# Designing a nanobody against a bacterial lumazine-binding protein

The nanobody covers a mixed surface on this bacterial lumazine-binding protein: strands bearing aromatic and charged side chains, a helix carrying glutamates and leucines, and polar loops nearby. All structures and binding effects here are inferred by computation rather than observed.

Target sequence: MHHSSTNDDIAAIQQAALDYLESQHNLDPAQMQRSIHPRMVKRTFWTHRGTGKQYLREASAEEMILLAASYNRDGDKFPATPRKTVEILDVQASVASVKLTADEWIDYMHLVKINDQWTVINVLWAYHDQDLHR

Starting nanobody: QVQLQESGGGLVQAGGSLRLSCAASGSGLVFLFMDWDRQAPGKQRELVATILLAGGTEYADSVKGRFTISRDNAKNTVYLQMNSLKPEDTAVYYCNALAPVRGGILREYWGQGTQVTVSS

Predicted complex (target, then binder):
């Protein structure tokens, strides 16, 4: 039985975060699917323009897989060299916290290792310009 | 140019049914969610139903069990099947949708609204 080192965990955590973002660049739903747990939830706050009320917006793993297949279909959602900065905030055995910075938004992620596989289980995101949340 | 166009409104007796449609013109947009709102005279606009890209739905408590939202992603069209209509459902119904545009920014689009009138 191989002992997984801290370096192996760090590399796998970084790769899962990069797969999550790069799948959207690349129109690659299989890459998205590999990065996320089937029960992953992505959340942010939003203001409904019609009512002015704030609420949480959610997306499931299935939503993110479909989004990856279509988001950048026209090739104009990201610059030619997209920003994809991964900062591991903490790793404790089989759980991790990551900050992923893209050109227009930030993803705060929780990852879990289950059956020797690191996947994303939570994403809390916001635009850098939070006035865009409407 | 993207346009949302509602149809299917009208006058109906209480207990009756109507089906609203909202079609989006403009190929290439991916609508992450599509909603129906309504506004009765003298009242605040309210969210009636929402449907997500993968088909997840949410409804206002006042319409649960009576209204069904659905979408056809190939046609960029959202529907609202309204059954067991009550006079309290009388309102202008608005379609709206949210899609990423150039640069990845989400942009909201609105229709002009369609009148639904439920007589007792």
């Amino acid at each position: 039985m191989h002992h997984s080192s801290t370096n192996d965990d760090i590399a796998a955590i970084q790769q899962a975060a990069l797969d999550y973002l790069e799948s959207q660049h690349n129109l690659d739903p299989a890459q998205m699917q590999r990065s996320i747990h089937p029960r992953m939830v992505k959340r942010t706050f939003w203001t409904h323009r019609g009512t002015g009320k704030q609420y949480l917006r959610e997306a499931s793993a299935e939503e993110m897989i479909l989004l990856a297949a279509s988001y950048n279909r026209d090739g104009d959602k990201f610059p030619a060299t997209p920003r994809k900065t991964v900062e591991i905030l903490d790793v404790q055995a089989s759980v991790a916290s990551v900050k992923l910075t893209a050109d227009e938004w930030i993803d705060y992620m929780h990852l879990v290792k289950i059956n020797d596989q690191w996947t994303v289980i939570n994403v809390l995101w916001a635009y850098h310009d939070q006035d865009l949340h409407r | 140019q993207v346009q949302l166009q509602e149809s299917g409104g009208g006058l109906v007796q209480a207990g009756g049914s109507l089906r609203l449609s909202c079609a989006a013109s403009g190929s290439g947009l991916v609508f992450l969610f599509m909603d129906w709102d309504r506004q009765a005279p003298g009242k605040q606009r309210e969210l009636v139903a929402t449907i997500l890209l993968a088909g997840g739905t949410e409804y206002a408590d006042s319409v649960k069990g009576r209204f069904t939202i659905s979408r056809d992603n190939a046609k960029n069209t959202v529907y609202l099947q309204m059954n067991s209509l009550k006079p309290e459902d009388t309102a202008v119904y608005y379609c709206n949708a949210l899609a990423p545009v150039r640069g990845g920014i989400l942009r909201e689009y609105w229709g002009q609204g369609t009148q639904v009138t439920v007589s007792s």

Residues are numbered sequentially along each chain, with no antibody numbering scheme. Each round alters the nanobody of the best design so far and is compared with that design.

## Round 1

Problem: I105 in CDR3 rests against target E104, Y127 and L132. Judge I105->L: does predicted binding drop?

Solution: Yes, steeply, and the starting design stays. No reliable bound arrangement emerges. Leucine is just as hydrophobic but branches farther from the backbone, so this spot may be selective for shape.

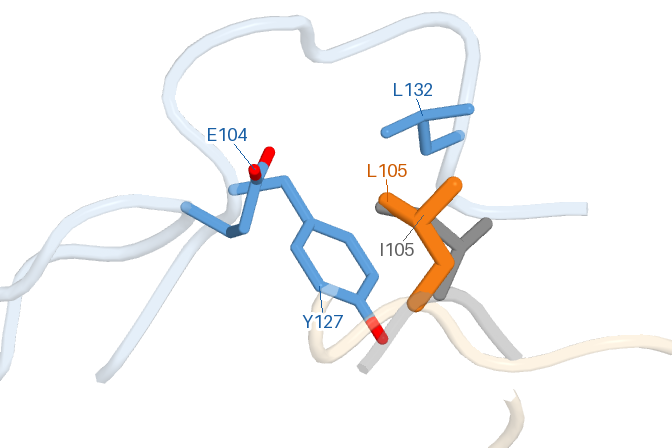
I105->L beside target E104, Y127 and L132, with the old side chain gray, the new one orange and target residues blue. Dashes in these pictures mark polar contacts in a single prediction; the discussion ignores those that don't recur across predictions.

## Round 2

Problem: G28 in CDR1 only grazes target R73. What would you expect G28->N to do to binding?

Solution: Probably strengthen it, and the change is kept. N28 hydrogen-bonds to target D74 and makes a backbone hydrogen bond to R73. A small amide seems well suited to this polar loop.

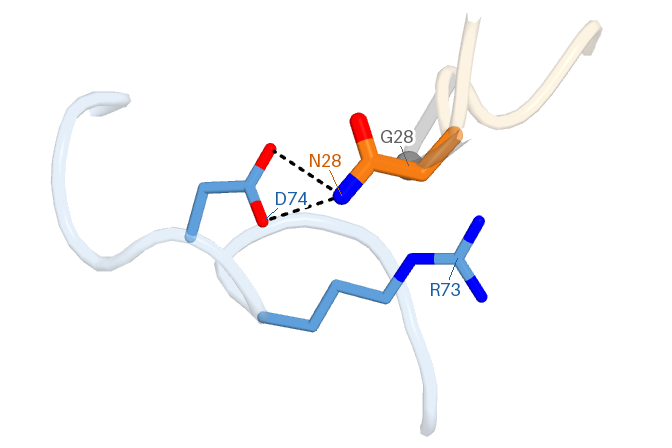
G28->N with target R73 and D74.

## Round 3

Problem: In CDR3, L98 lies against target W46 and R57, and I105 against E104, Y127 and L132. Does the variant with L98->D and I105->T outperform the best design so far?

Solution: No, it is predicted to bind far worse, and both changes are dropped. The complex cannot be modelled with confidence. Both trade hydrophobic surface for polar groups, but their effects cannot be separated.

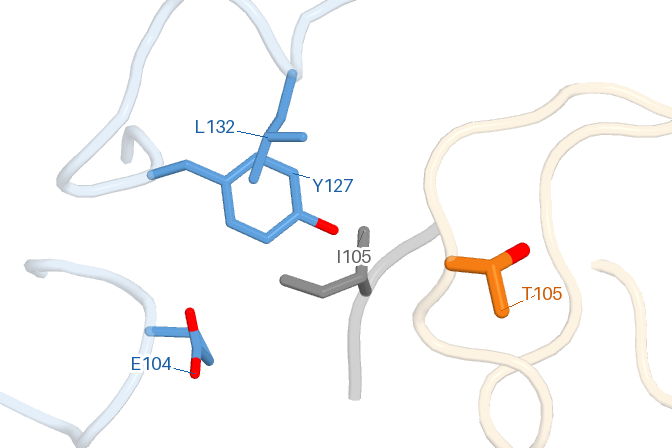
I105->T, laid onto the earlier design's pose, with target E104, Y127 and L132.

## Round 4

Problem: L98 contacts target W46 and R57. Is complex formation favored or disfavored by L98->E alone?

Solution: Strongly disfavored in the prediction, so leucine stays. No dependable pose is found. Glutamate could in principle pair with R57, but placing a charge against tryptophan probably costs more than it returns.

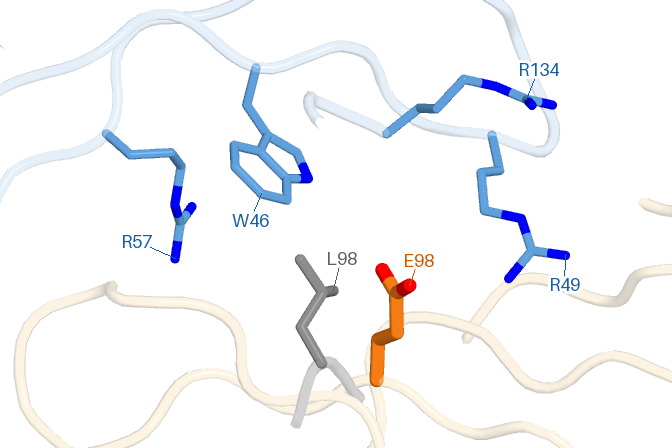
L98->E with target W46, R49, R57 and R134.

## Round 5

Problem: L53 in CDR2 touches target L66 and L67 and makes a backbone hydrogen bond to E63. In brief, what is the expected effect of L53->F?

Solution: Binding is expected to diminish greatly, and the change is discarded. The nanobody's placement becomes uncertain. A rigid ring may fit poorly against the helix leucines.

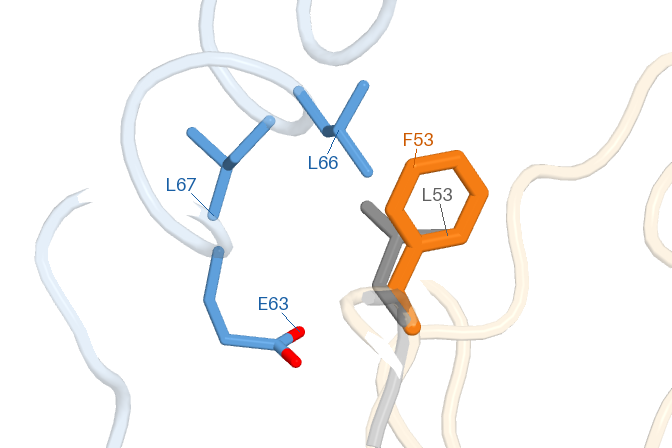
L53->F, laid onto the earlier design's pose, with target E63, L66 and L67.

## Round 6

Problem: In CDR2, L52 touches target E63, while A54 touches E62 and E63 and makes a backbone hydrogen bond to E63. Which way do L52->R and A54->K together shift affinity?

Solution: Predicted affinity falls sharply, and the pair is not kept. No convincing complex forms, although positive charges would seem to suit these glutamates. One long side chain may lack room, but this round cannot say which.

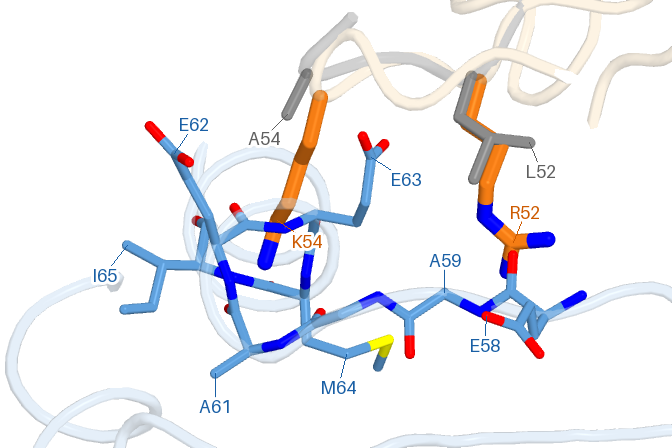
L52->R and A54->K, laid onto the earlier design's pose, with target E58 through I65.

## Round 7

Problem: L106 in CDR3 leans on target W46 and makes a backbone hydrogen bond to Y127. Judge L106->A: does predicted binding drop?

Solution: Yes, by a wide margin, so leucine stays. The model settles on no clear pose. Alanine can still make backbone bonds, which points to lost side-chain contact with W46 as the likely cause.

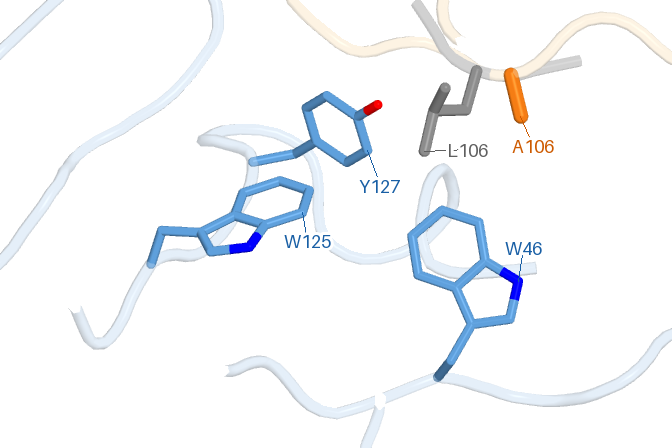
L106->A with target W46, W125 and Y127.

## Round 8

Problem: L52 sits against target E63. What would you expect L52->E to do to binding?

Solution: Probably weaken it greatly, and the change is dropped. No trustworthy pose results. The new negative charge would lie near target E58 and E63, making repulsion a plausible explanation.

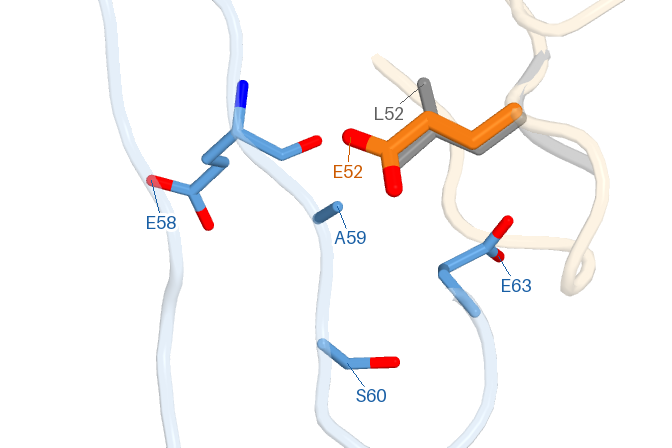
L52->E, laid onto the earlier design's pose, with target E58, A59, S60 and E63.

## Round 9

Problem: L98 lies against target W46 and R57. Does L98->F outperform the best design so far?

Solution: Yes, it is predicted to bind better and is carried forward. F98 contacts W46, though it no longer touches R57 in this model. A broad, nonpolar ring probably suits a site lined by tryptophan.

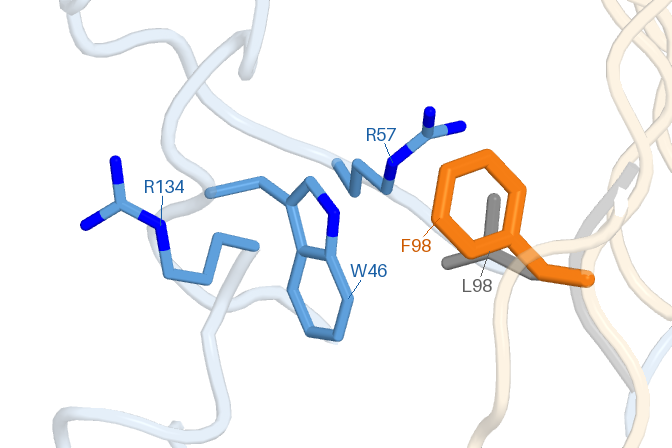
L98->F with target W46, R57 and R134.

## Round 10

Problem: In CDR2, T50 brushes target R57 and L52 touches E63. Is complex formation favored or disfavored by T50->I with L52->R?

Solution: Favored in the prediction, and both changes are kept. R52 forms salt bridges with target E58 and E63, while I50 only skims Y55 and R57. Nanobody F33 gains contact with target E58. Nanobody L32 loses contact with L67, D37 no longer presses against H48, and L53 loses its backbone bond to E63.

The salt bridges are a likely benefit, though the two changes are not separated here. Arginine can evidently fit at 52, which casts suspicion on A54->K in round 6, albeit in a different background.

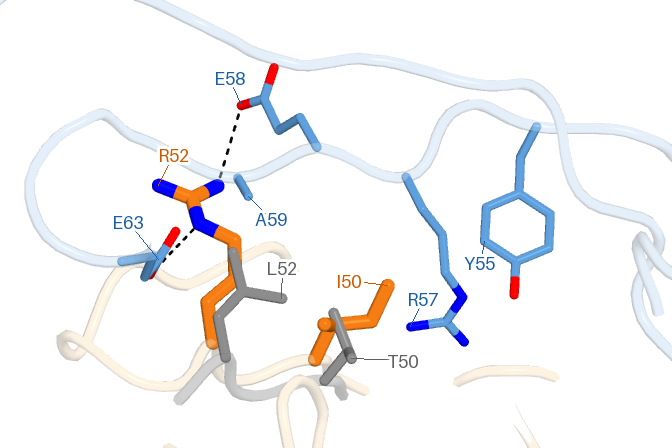
T50->I and L52->R with target Y55, R57, E58, A59 and E63.

## Round 11

Problem: L106 contacts target W46 and makes a backbone hydrogen bond to Y127. What is the expected effect of L106->Y?

Solution: Binding is expected to diminish, so leucine stays. Y106 keeps the backbone bond but loses W46, which nanobody F98 now touches. Taken with the alanine result, this suggests that a medium-sized aliphatic side chain fits best.

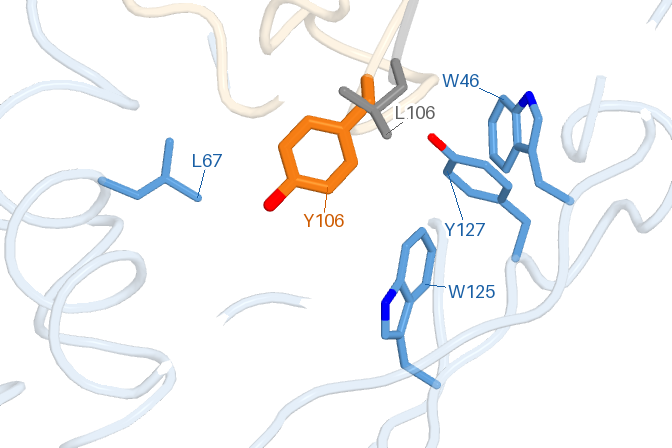
L106->Y with target W46, L67, W125 and Y127.

## Round 12

Problem: A54 nestles against target E62 and E63, with a backbone hydrogen bond to E63. Which way does A54->W shift affinity?

Solution: Far downward in the prediction, so alanine stays. W54 touches E63 and L66 but loses E62 and the backbone bond. Nanobody R52 and L53 lose their close contacts with E63 and L66, respectively, although G104 gains a backbone bond to target Y71. The bulky ring probably pushes CDR2 out of position.

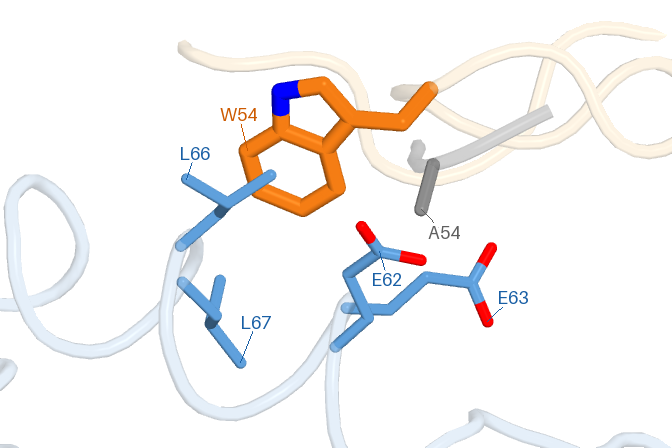
A54->W with target E62, E63, L66 and L67.

## Round 13

Problem: R52 forms salt bridges with target E58 and E63. Judge R52->L, with I50 retained: does predicted binding drop?

Solution: Yes, heavily, so arginine stays. L52 touches only E63, and nanobody F33 loses target E58. The L32 contact with L67 and the L53 backbone bond return, and nanobody L47 reaches H48, but these apparently cannot replace the salt bridges. This isolates R52 as important, while the value of I50 remains unknown.

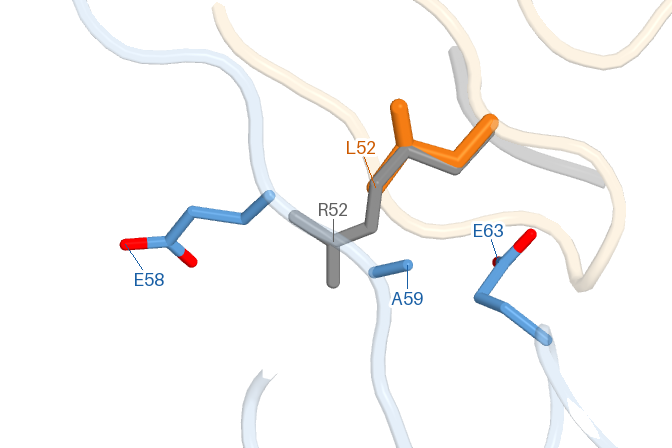
R52->L with target E58, A59 and E63.

## Round 14

Problem: L53 lies against target L66 and L67. What would you expect L53->E to do to binding?

Solution: Probably weaken it severely, and the change is discarded. The bound arrangement becomes unreliable. A charge is likely ill suited to two leucines, and the phenylalanine result suggests that shape matters too.

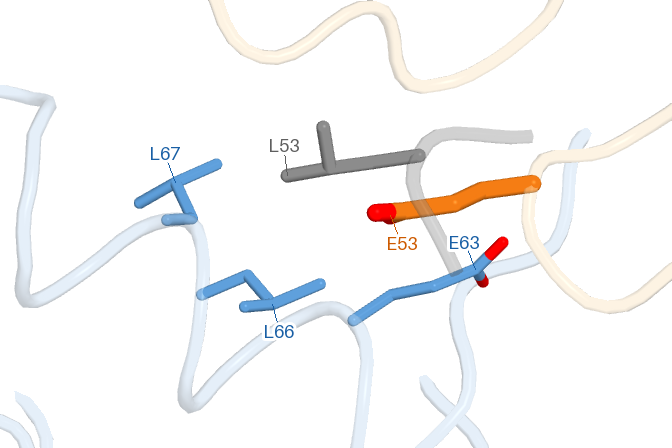
L53->E with target E63, L66 and L67.

## Round 15

Problem: In the best design so far, F98 rests against target R57. Does F98->Q outperform it?

Solution: No, predicted binding is far worse, so phenylalanine stays. Q98 hydrogen-bonds to R57, but nanobody D35 loses its salt bridge to that arginine, and F33 and R52 lose close contact with target E58. Nanobody L32 and R45 gain contacts with L67 and G50. The ring may support its neighbors' interactions in a way that a polar side chain cannot.

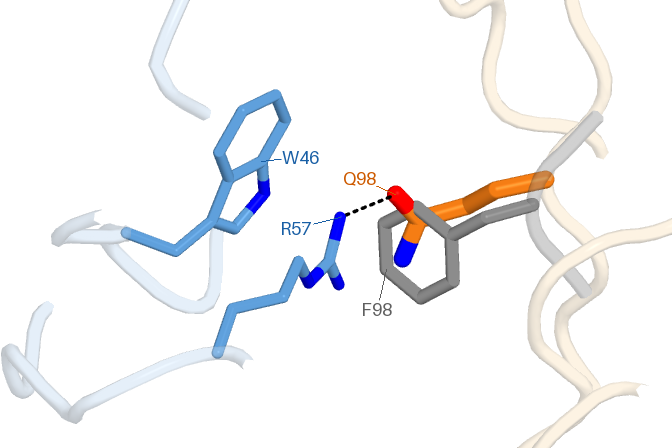
F98->Q with target W46 and R57.

## Round 16

Problem: R52 pairs with target E58 and E63. Is complex formation favored or disfavored by R52->Q?

Solution: Strongly disfavored in the prediction, so arginine stays. Q52 makes only glancing contact with target R57, E58 and E63. The D35 salt bridge and the F33 contact with E58 also go, while nanobody L47 and I50 gain contacts with H48 and Y55. Polarity alone seems insufficient, and positive charge probably matters.

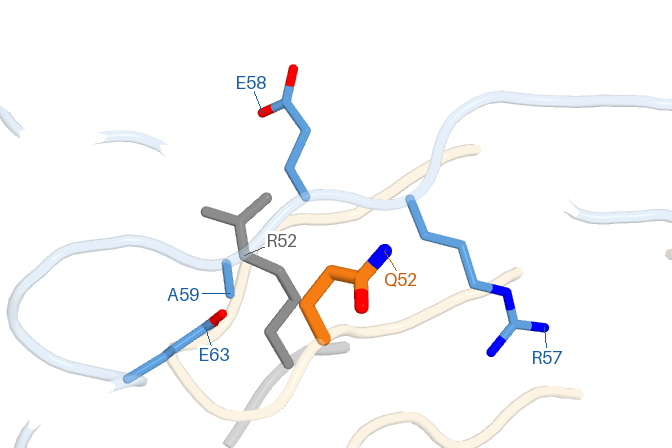
R52->Q with target R57, E58, A59 and E63.

## The best design

The best design comes from round 10 and carries G28->N, T50->I, L52->R and L98->F. It is predicted to bind far better than the starting nanobody, with a confidently modelled interface.

Final sequence: QVQLQESGGGLVQAGGSLRLSCAASGSNLVFLFMDWDRQAPGKQRELVAIIRLAGGTEYADSVKGRFTISRDNAKNTVYLQMNSLKPEDTAVYYCNAFAPVRGGILREYWGQGTQVTVSS

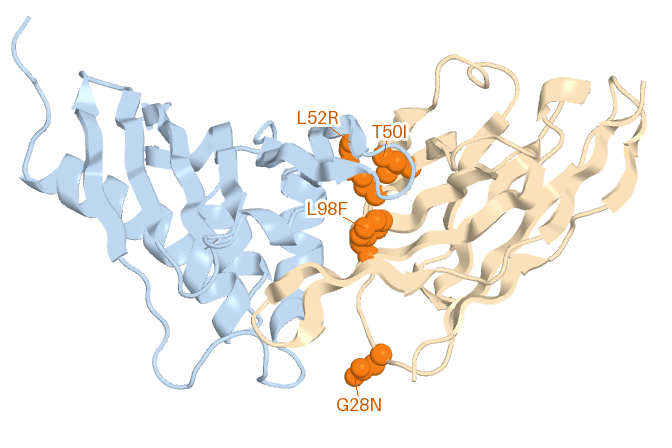
The whole final complex, with the target pale blue, the nanobody pale orange and side chains that differ from the start as orange spheres.

## What this target wants

Along the target's helix, the predictions favor arginine at nanobody position 52 to bridge target E58 and E63, leucine at 53 against L66 and L67, and a small residue at 54. Over the strands, they favor phenylalanine at 98 near target W46 and R57, isoleucine at 105 against Y127 and L132, and leucine at 106 against W46.

Asparagine at 28 is favored beside target R73. The final model also has salt bridges from nanobody D35 to target R57 and from E108 to R49, though neither nanobody residue was varied.

The predictions argue against acidic residues at 52, 53 and 98, against losing the charge at 52 or making 98 polar, and against rings at 53, 54 and 106. Even hydrophobic replacements call for care, since leucine at 105 and alanine at 106 both sharply reduce predicted binding.